The surface this binder covers is one exposed strand of the target, together with the helix and the loops beside it. The target is a thiol-disulfide isomerase and thioredoxin family protein from the Terrabacteria group, and the sequence used may be a single domain of it. The binder is a 66-residue minibinder.

Target sequence: MPLRMGTPLPELTGATEWINGEVTREQLLGSPVLVHFFAKSCPICHDNMPTVAEWRDRYADLGLKVVAIHMPREQSDTDLEAVRADIEALGIKEPCAIDNLHAIGERFENQLWPAYYVFDAEGVMRGRAGGYAGLRMIEPILKRVLGVEEATV

Starting binder: DYDMEYLSVMVPSLNGKIEMINFEKNYKTGKIIFRHVKTPDDMIEIKDPKEIKHYREFYKEKFGIQ

In silico complex, binder last:
């Protein structure tokens, strides 16, 4: 079952490895957070990565924190060397957990690739999205937790 | 606005054909809007009561409160 709306940001412990530094739940509190799940084997995830990177860079000055979670969906996704290469090729510069045991994924109850979770600065989930159009559909929620919505004139 | 869920996934339609359906749930009201998805920027809201019932039942079974 997907993680319920309004649920606090889960702990990010139990990753097999962290790329680009490790981040904890406590370090993320006080900031709006985008958590995104992907897998090396996921074409839609790859297609959406430029947009994720654009948001990470554009909204950093507004305090956005972005965390990537590589959650295997098939056995080939557990190859650490291949996954590290994929992370580099995708231009992922945010902290990225390699979650081969699904420890993080189980706390999120994540069942989709790609998946996107938006938390406000109090660590409360305000939106989630997944699948083919999920990233596009969640953008208004992201802008709202960032406070940019009112600049639309 | 807040407290929204958006899922665009392949789902069996009433006639059994697999279609891309977007589920938009407002957690404050409990209302779910279903849309046929052509592209992320081209969706058509489903208003046929039989289709709505079908996709609501699918959503509840697959992603529901249970």
């Amino acid at each position: 079952m997907p993680l319920r709306m309004g649920t606090p940001l889960p702990e990010l412990t139990g990753a097999t490895e962290w790329i680009n530094g490790e981040v904890t739940r406590e370090q993320l509190l006080g900031s709006p957070v985008l958590v995104h799940f992907f897998a090396k084997s996921c074409p839609i995830c790859h297609d959406n990565m430029p947009t994720v990177a654009e948001w990470r860079d554009r909204y950093a000055d507004l305090g956005l924190k972005v965390v990537a979670i590589h959650m295997p969906r098939e056995q080939s996704d557990t190859d650490l060397e291949a996954v590290r290469a994929d992370i580099e090729a995708l231009g992922i510069k945010e902290p990225c957990a390699i979650d081969n045991l699904h420890a993080i994924g189980e706390r999120f109850e994540n069942q989709l690739w790609p998946a996107y979770y938006v938390f406000d600065a109090e660590g409360v989930m305000r939106g989630r999205a997944g699948g083919y159009a999920g990233l596009r559909m969640i953008e208004p929620i992201l802008k709202r937790v960032l406070g940019v919505e009112e600049a639309t004139v | 606005d807040y407290d929204m869920e958006y899922l665009s996934v392949m789902v069996p339609s009433l006639n059994g054909k697999i279609e891309m359906i977007n589920f938009e749930k407002n957690y404050k009201t409990g209302k779910i809007i279903f849309r046929h998805v052509k592209t992320p920027d081209d969706m058509i809201e489903i208003k046929d009561p039989k289709e709505i019932k079908h996709y609501r039942e699918f959503y509840k079974e697959k992603f529901g409160i249970q």

The structures and the binding outcomes in these notes all came from computation, not from the bench, and none should be taken as a measurement.

In the starting model, the binder's first strand ran along target residues Arg126 to Gly130. Binder Met4, Tyr6 and Ser8 made backbone-to-backbone hydrogen bonds there, and Asp3 made one from the loop just before. The target surface was mixed in character. Arg126, Arg128, Arg136 and Arg144 gave it positive charge, while Met137, Ile138 and Ile141 formed a greasy patch on the helix. Tyr132 lay against several binder residues, and Met5 sat beneath binder Asp3 and Tyr27. Each mutant below was compared with the reference, meaning the best design up to that point.

### Trial 1: Y6K + R35E

Carrying Y6K + R35E, the mutant was predicted to bind far worse than the reference, which stayed unchanged. Binder Tyr6 sat mid-strand, with backbone hydrogen bonds to target Arg128 and Gly130 and its side chain against Ala129, Met137 and Ile138. Binder Arg35, on the third strand, only grazed Met137. The model could not place the mutant reliably, so no new contacts could be read. A charged lysine probably suited that greasy patch poorly, but the pair could not show which swap did the harm.

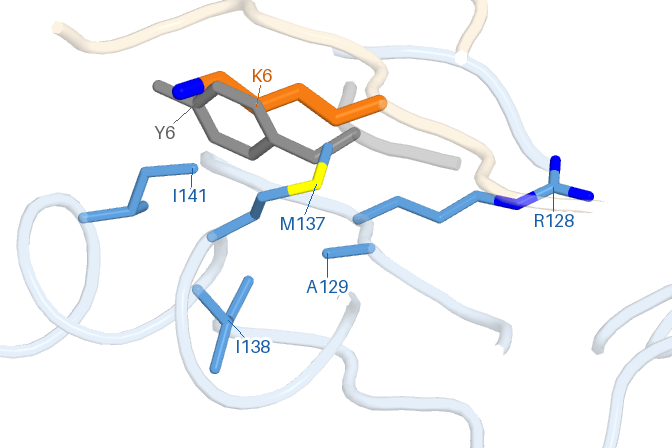
Close-up of Y6K, with the old side chain in gray, the new one in orange and target residues Arg128, Ala129, Met137, Ile138 and Ile141 in blue. Throughout, dashed lines are the polar contacts of just the one model drawn; only those that persist from model to model count as bonds in the text.

### Trial 2: Y6S

Were the binder to carry Y6S, its affinity for the target was predicted to fall sharply, and the reference was kept. This swap tested position 6 alone. The tyrosine ring had covered target Ala129, Met137 and Ile138, whereas serine is small and polar and has little surface to offer them. That loss of greasy cover was the likely reason. Again the model gave no trustworthy placement, so the fate of the backbone hydrogen bonds was unknown.

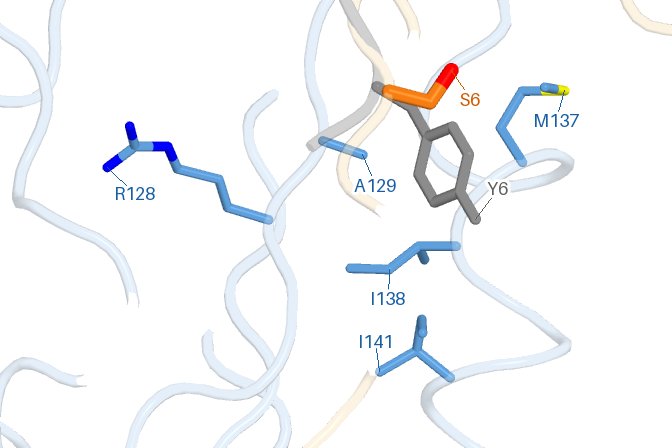
Close-up of Y6S, laid onto the earlier design's pose, with target residues Arg128, Ala129, Met137, Ile138 and Ile141.

### Trial 3: R35I

R35I was a large predicted loss for binding, and Arg35 stayed in the reference. The result was surprising on contacts alone, since binder Arg35 did no more than touch the edge of target Met137. Isoleucine is greasy and might have been expected to suit a methionine. No dependable pose came back for the mutant, and the known contacts did not explain the size of the drop.

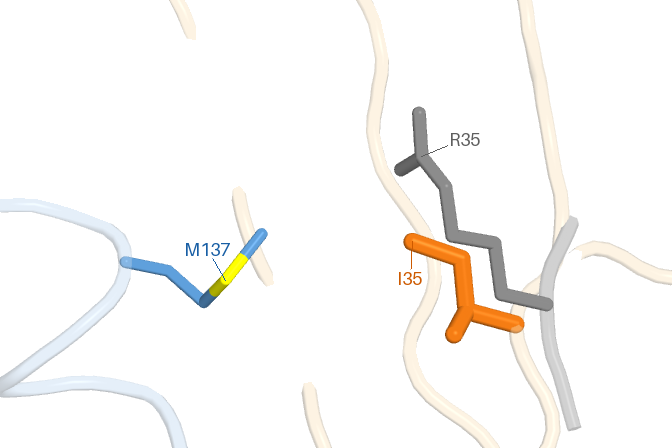
Close-up of R35I, with target residue Met137.

### Trial 4: D3L

Carrying D3L, the mutant was predicted to bind far worse than the reference, so Asp3 was retained. Binder Asp3 lay in the loop leading into the first strand. It rested on target Met5, formed a salt bridge with Arg126 and shared a backbone hydrogen bond with that same arginine. Leucine has no charge and could not have kept the salt bridge, which probably accounted for much of the fall. The mutant's own contacts could not be read, as its placement was unreliable.

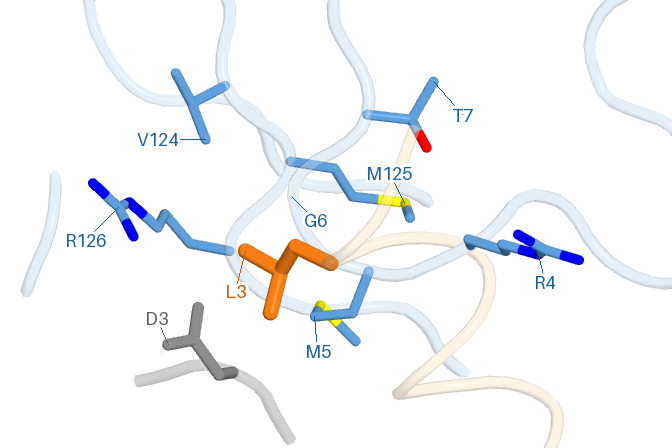
Close-up of D3L, laid onto the earlier design's pose, with target residues Arg4, Met5, Gly6, Thr7, Val124, Met125 and Arg126.

### Trial 5: D3E

With D3E in the binder, affinity for the target was predicted to hold steady, and the reference did not change. Glu3 still rested on target Met5 and still formed the salt bridge with Arg126. The backbone hydrogen bond to Arg126 was no longer seen, while binder Leu7 settled against Gly130. Glutamate carries the same negative charge as aspartate on a longer side chain, and keeping that charge probably kept the mutant level.

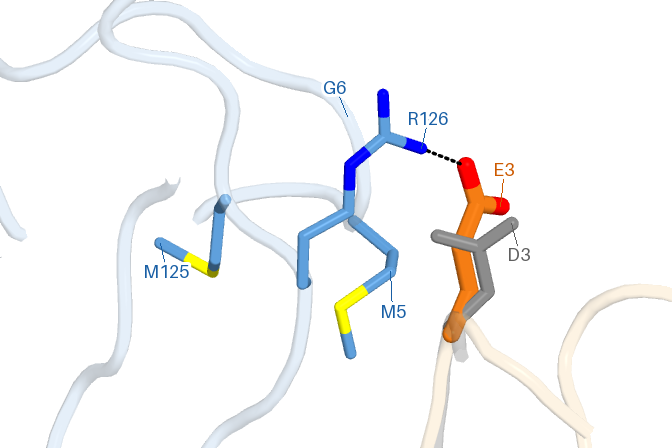
Close-up of D3E, with target residues Met5, Gly6, Met125 and Arg126.

### Trial 6: L7S + M10Q

L7S + M10Q was a predicted gain for binding, and the pair was carried forward into a new reference. Both positions lay on the binder's first strand. Leu7 had only skimmed target Leu112 and Gly130, and Ser7 did the same; residue 10 had no lasting target contact before or after. Elsewhere, binder Met4 came away from Ile141 and Tyr6 from Ile138. The contacts therefore did not explain the improvement, and the two swaps were not separated.

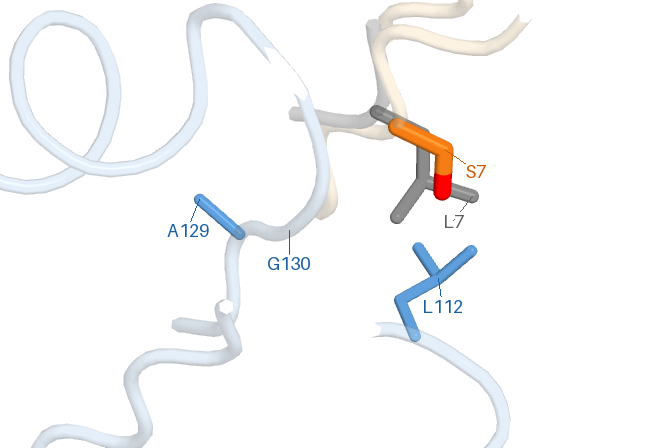
Close-up of L7S, with target residues Leu112, Ala129 and Gly130.

### Trial 7: D1R

Carrying D1R, the mutant was predicted to bind about as well as the reference, which was left as it was. Residue 1 sat in the loop at the binder's start. In the first model Asp1 had formed a salt bridge with target Arg144, but in the current reference it only brushed Ile141 and Arg144. Arg1 brushed the same two residues. Reversing the charge beside an arginine might have been costly; the loose contact probably made it matter little.

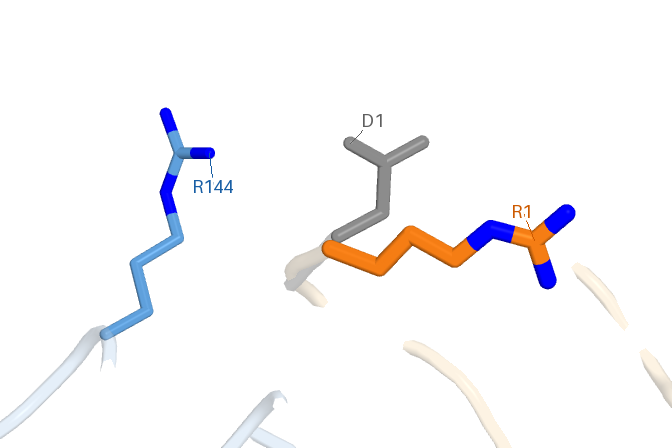
Close-up of D1R, with target residue Arg144.

### Trial 8: S7E

Were the binder to carry S7E, its affinity for the target was predicted to stay about level, so Ser7 remained. The new side chain did find partners: Glu7 lay against target Leu112 and formed a salt bridge with Arg128, where Ser7 had made only light contact with Leu112 and Gly130. These additions brought no predicted advantage. Placing a charged residue against greasy Leu112 may have offset the salt bridge.

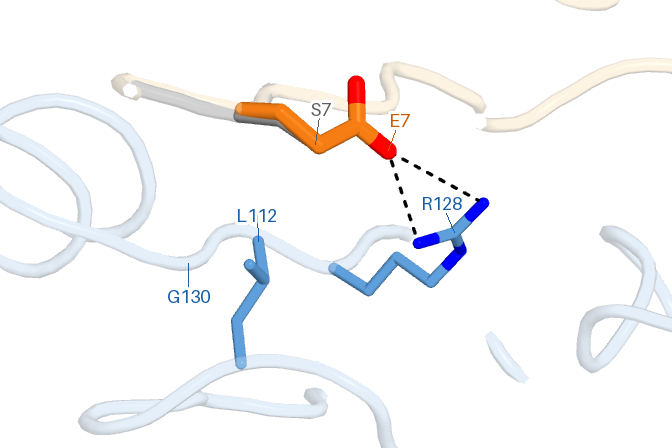
Close-up of S7E, with target residues Leu112, Arg128 and Gly130.

### Trial 9: Y2K

Y2K was a large predicted loss for binding, and Tyr2 was kept. In the reference, binder Tyr2 lay in the opening loop against target Arg126, Arg144 and Val145. Lys2 held no lasting contact with the target, and the whole binder shifted in the model. A positive lysine placed near two positive arginines would be expected to be repelled, which was the likeliest reason for the loss.

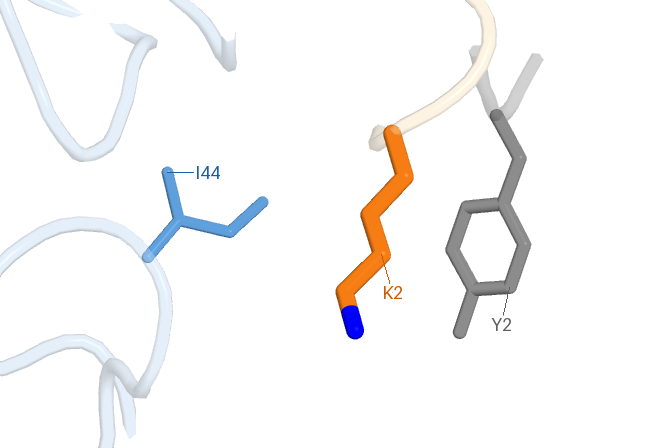
Close-up of Y2K, with the old binder laid onto the new pose and target residue Ile44.

### Trial 10: T39M

Carrying T39M, the mutant was predicted to bind worse than the reference, and Thr39 stayed. This residue was on the binder's third strand, at the margin of the interface. Threonine had made slight contact with target Tyr132, and methionine made the same slight contact. The longer, greasier side chain thus gained nothing visible from the aromatic ring beside it. The listed contacts did not account for the decline.

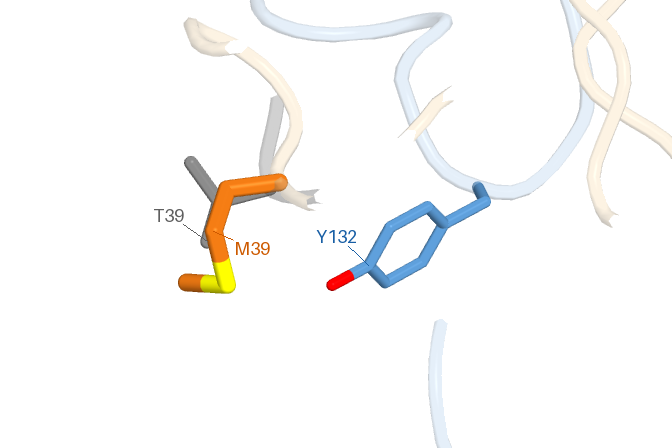
Close-up of T39M, with target residue Tyr132.

### Trial 11: E5H + S8L

With E5H + S8L in the binder, affinity for the target was predicted to fall steeply, and the reference held. Binder Glu5 had lain along target Arg128 and formed a salt bridge with it. Ser8 had made backbone hydrogen bonds to Gly130 and Tyr132 and rested on Tyr132 and Ala133. The mutant could not be placed with any assurance. Losing the negative charge opposite Arg128 probably hurt, though the bulkier Leu8 may have contributed, and the pair left their shares unresolved.

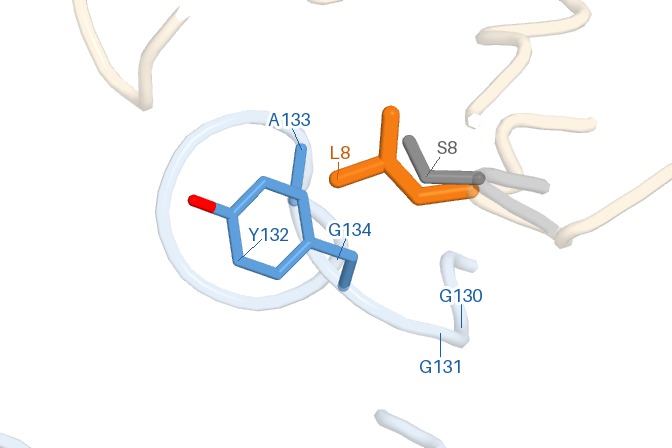
Close-up of S8L, laid onto the earlier design's pose, with target residues Gly130, Gly131, Tyr132, Ala133 and Gly134.

### Trial 12: Y2L

Y2L was a predicted gain for binding, and Leu2 entered the new reference. Leucine kept the contacts with target Arg126 and Arg144 but gave up the one with Val145. At the same time, binder Tyr6 picked up a contact with Ile141 on the helix. Leu2 is uncharged, so it avoided the repulsion expected of lysine here. Its advantage over tyrosine may have come through the better-covered Ile141, though that remained an inference.

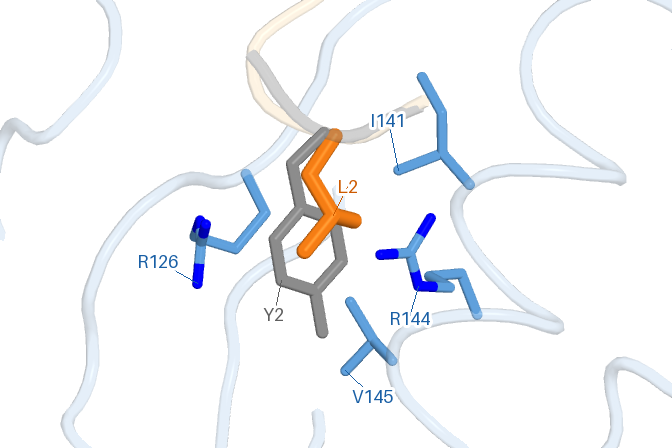
Close-up of Y2L, with target residues Arg126, Ile141, Arg144 and Val145.

### Trial 13: Y6H + D41E

Carrying Y6H + D41E, the mutant was predicted to bind worse than the reference, so both original residues stayed. His6 kept the backbone hydrogen bonds to target Arg128 and Gly130 and still touched Ala129 and Met137, but it lost Ile141. In a loop farther along the binder, Asp41 had formed a salt bridge with Arg136; Glu41 still lay against that arginine without the salt bridge. Either loss could have lowered the prediction, and the trial did not divide the blame.

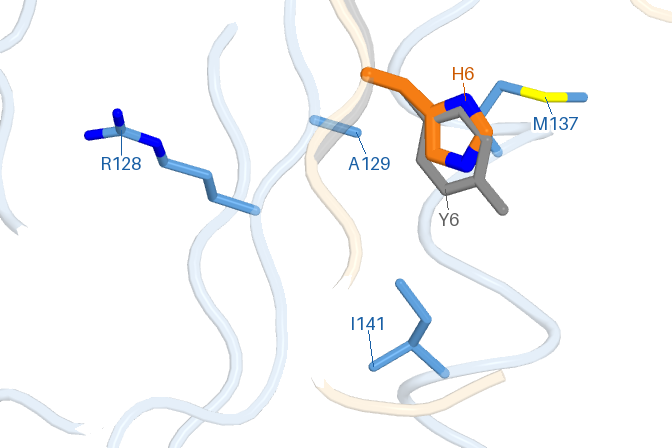
Close-up of Y6H, with target residues Arg128, Ala129, Met137 and Ile141.

### Trial 14: E5Y + Y27W

Were the binder to carry E5Y + Y27W, its affinity for the target was predicted to fall, and the reference was kept. Tyr5 still lay against target Arg128 and added Pro2, but the salt bridge was gone. Trp27 kept Met5 and added Arg4, yet lost the hydrogen bond that Tyr27 had made to Arg128. Binder Ile65 also reached Pro2. More greasy and aromatic contact evidently did not make up for the lost polar bonds to Arg128, although the two swaps were tested only together.

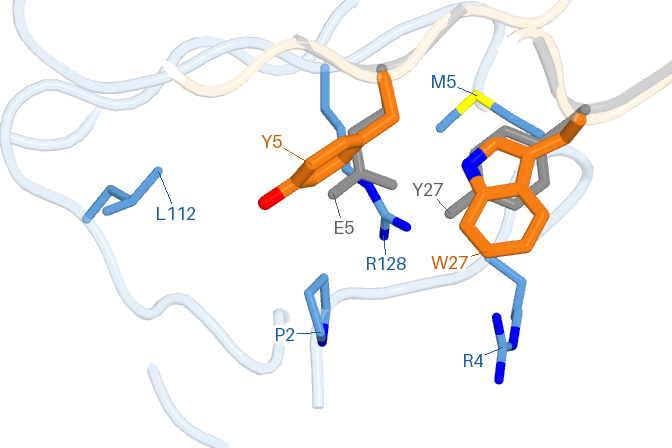
Close-up of E5Y and Y27W, with target residues Pro2, Arg4, Met5, Leu112 and Arg128.

### Trial 15: V9S

V9S was a large predicted loss for binding, and Val9 remained. Late in the binder's first strand, Val9 had rested on target Leu112; Ser9 made no lasting contact. Other residues rearranged: Leu2 and Met4 both reached Ile141, Met4 gained a backbone hydrogen bond to Arg126, and Tyr6 let go of Ile141. Those gains did not rescue the mutant. The loss of a greasy partner for Leu112 was the simplest explanation.

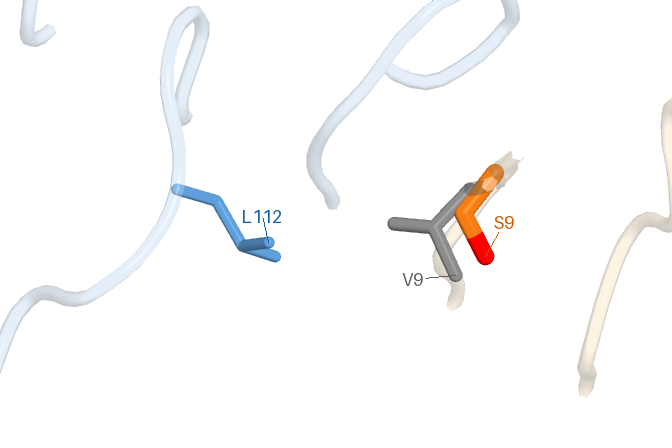
Close-up of V9S, with target residue Leu112.

### Trial 16: S7I

Carrying S7I, the mutant was predicted to bind better than the reference, and it became the new one. Ser7 had hardly met target Leu112 and Gly130. Ile7 lay firmly against Leu112, and binder Phe63, on the helix, joined it there while also touching Gln111. A greasy side chain suits a leucine, so the fuller cover around Leu112 probably drove the improvement.

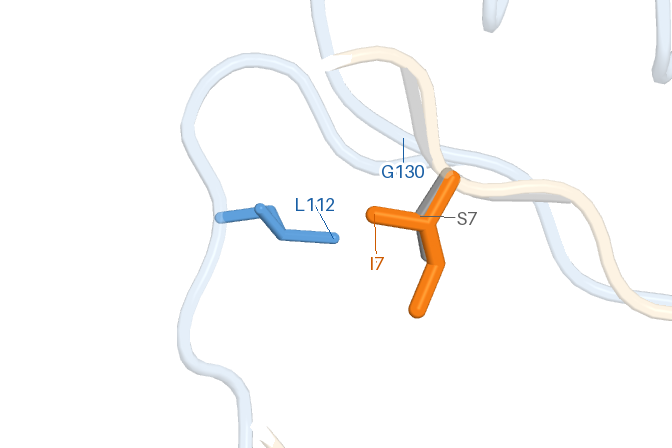
Close-up of S7I, with target residues Leu112 and Gly130.

### Trial 17: D1N

With D1N in the binder, affinity for the target was predicted to hold steady, and Asp1 stayed in the reference. Asn1 touched target Ile141 and Arg144 as lightly as Asp1 had, and added an equally light touch on Pro140. Removing the negative charge made no clear difference, in keeping with a residue that was only loosely engaged.

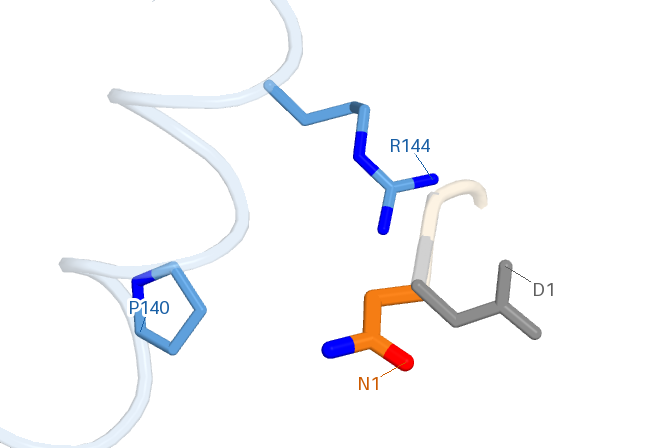
Close-up of D1N, with target residues Pro140 and Arg144.

### The final design

The best design overall was the mutant from trial 16. It differed from the starting binder by Y2L, L7I and M10Q, and was predicted to bind far better than that start.

Final binder: DLDMEYISVQVPSLNGKIEMINFEKNYKTGKIIFRHVKTPDDMIEIKDPKEIKHYREFYKEKFGIQ

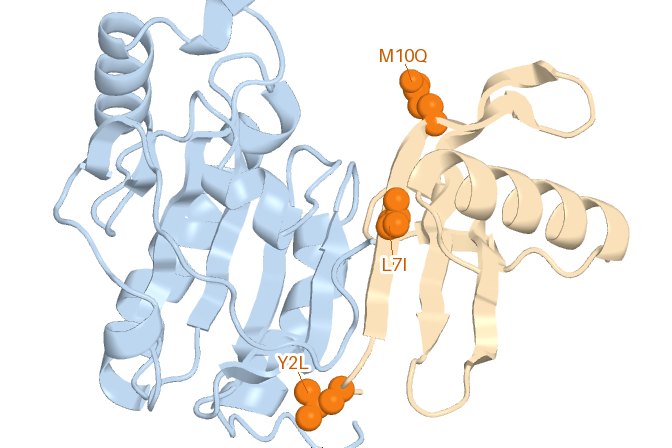
The whole final complex, with the target in pale blue, the binder in pale orange and the side chains that differ from the start as orange spheres.

### What this target wants from a binder

The predictions favored a binder strand laid along target Arg126 to Gly130, held by backbone hydrogen bonds from positions 4, 6 and 8. Position 6 favored tyrosine, whose broad ring covered Ala129, Met137 and Ile141. Lysine and serine there were both predicted far worse, though lysine came with a second swap; histidine, also paired, was worse.

Negative charge suited the arginines. Position 3 favored an acid facing Arg126, with aspartate and glutamate about equal and leucine far worse. Glu5 facing Arg128 also looked worth keeping, but both replacements were tested in pairs. The same doubt covered Asp41 facing Arg136.

Around Leu112 the predictions favored greasy side chains: valine at position 9, and isoleucine over serine at position 7, where glutamate gained nothing over serine. Isoleucine and the original leucine were never compared directly. Position 2 favored uncharged leucine over tyrosine, and lysine beside Arg126 and Arg144 was the choice to avoid.

Position 1 tolerated aspartate, arginine and asparagine alike. Arg35 and Thr39 were best left alone, for reasons the contacts did not reveal. The benefit of L7S + M10Q also stayed unexplained, so glutamine at position 10 was kept without proof that it helped.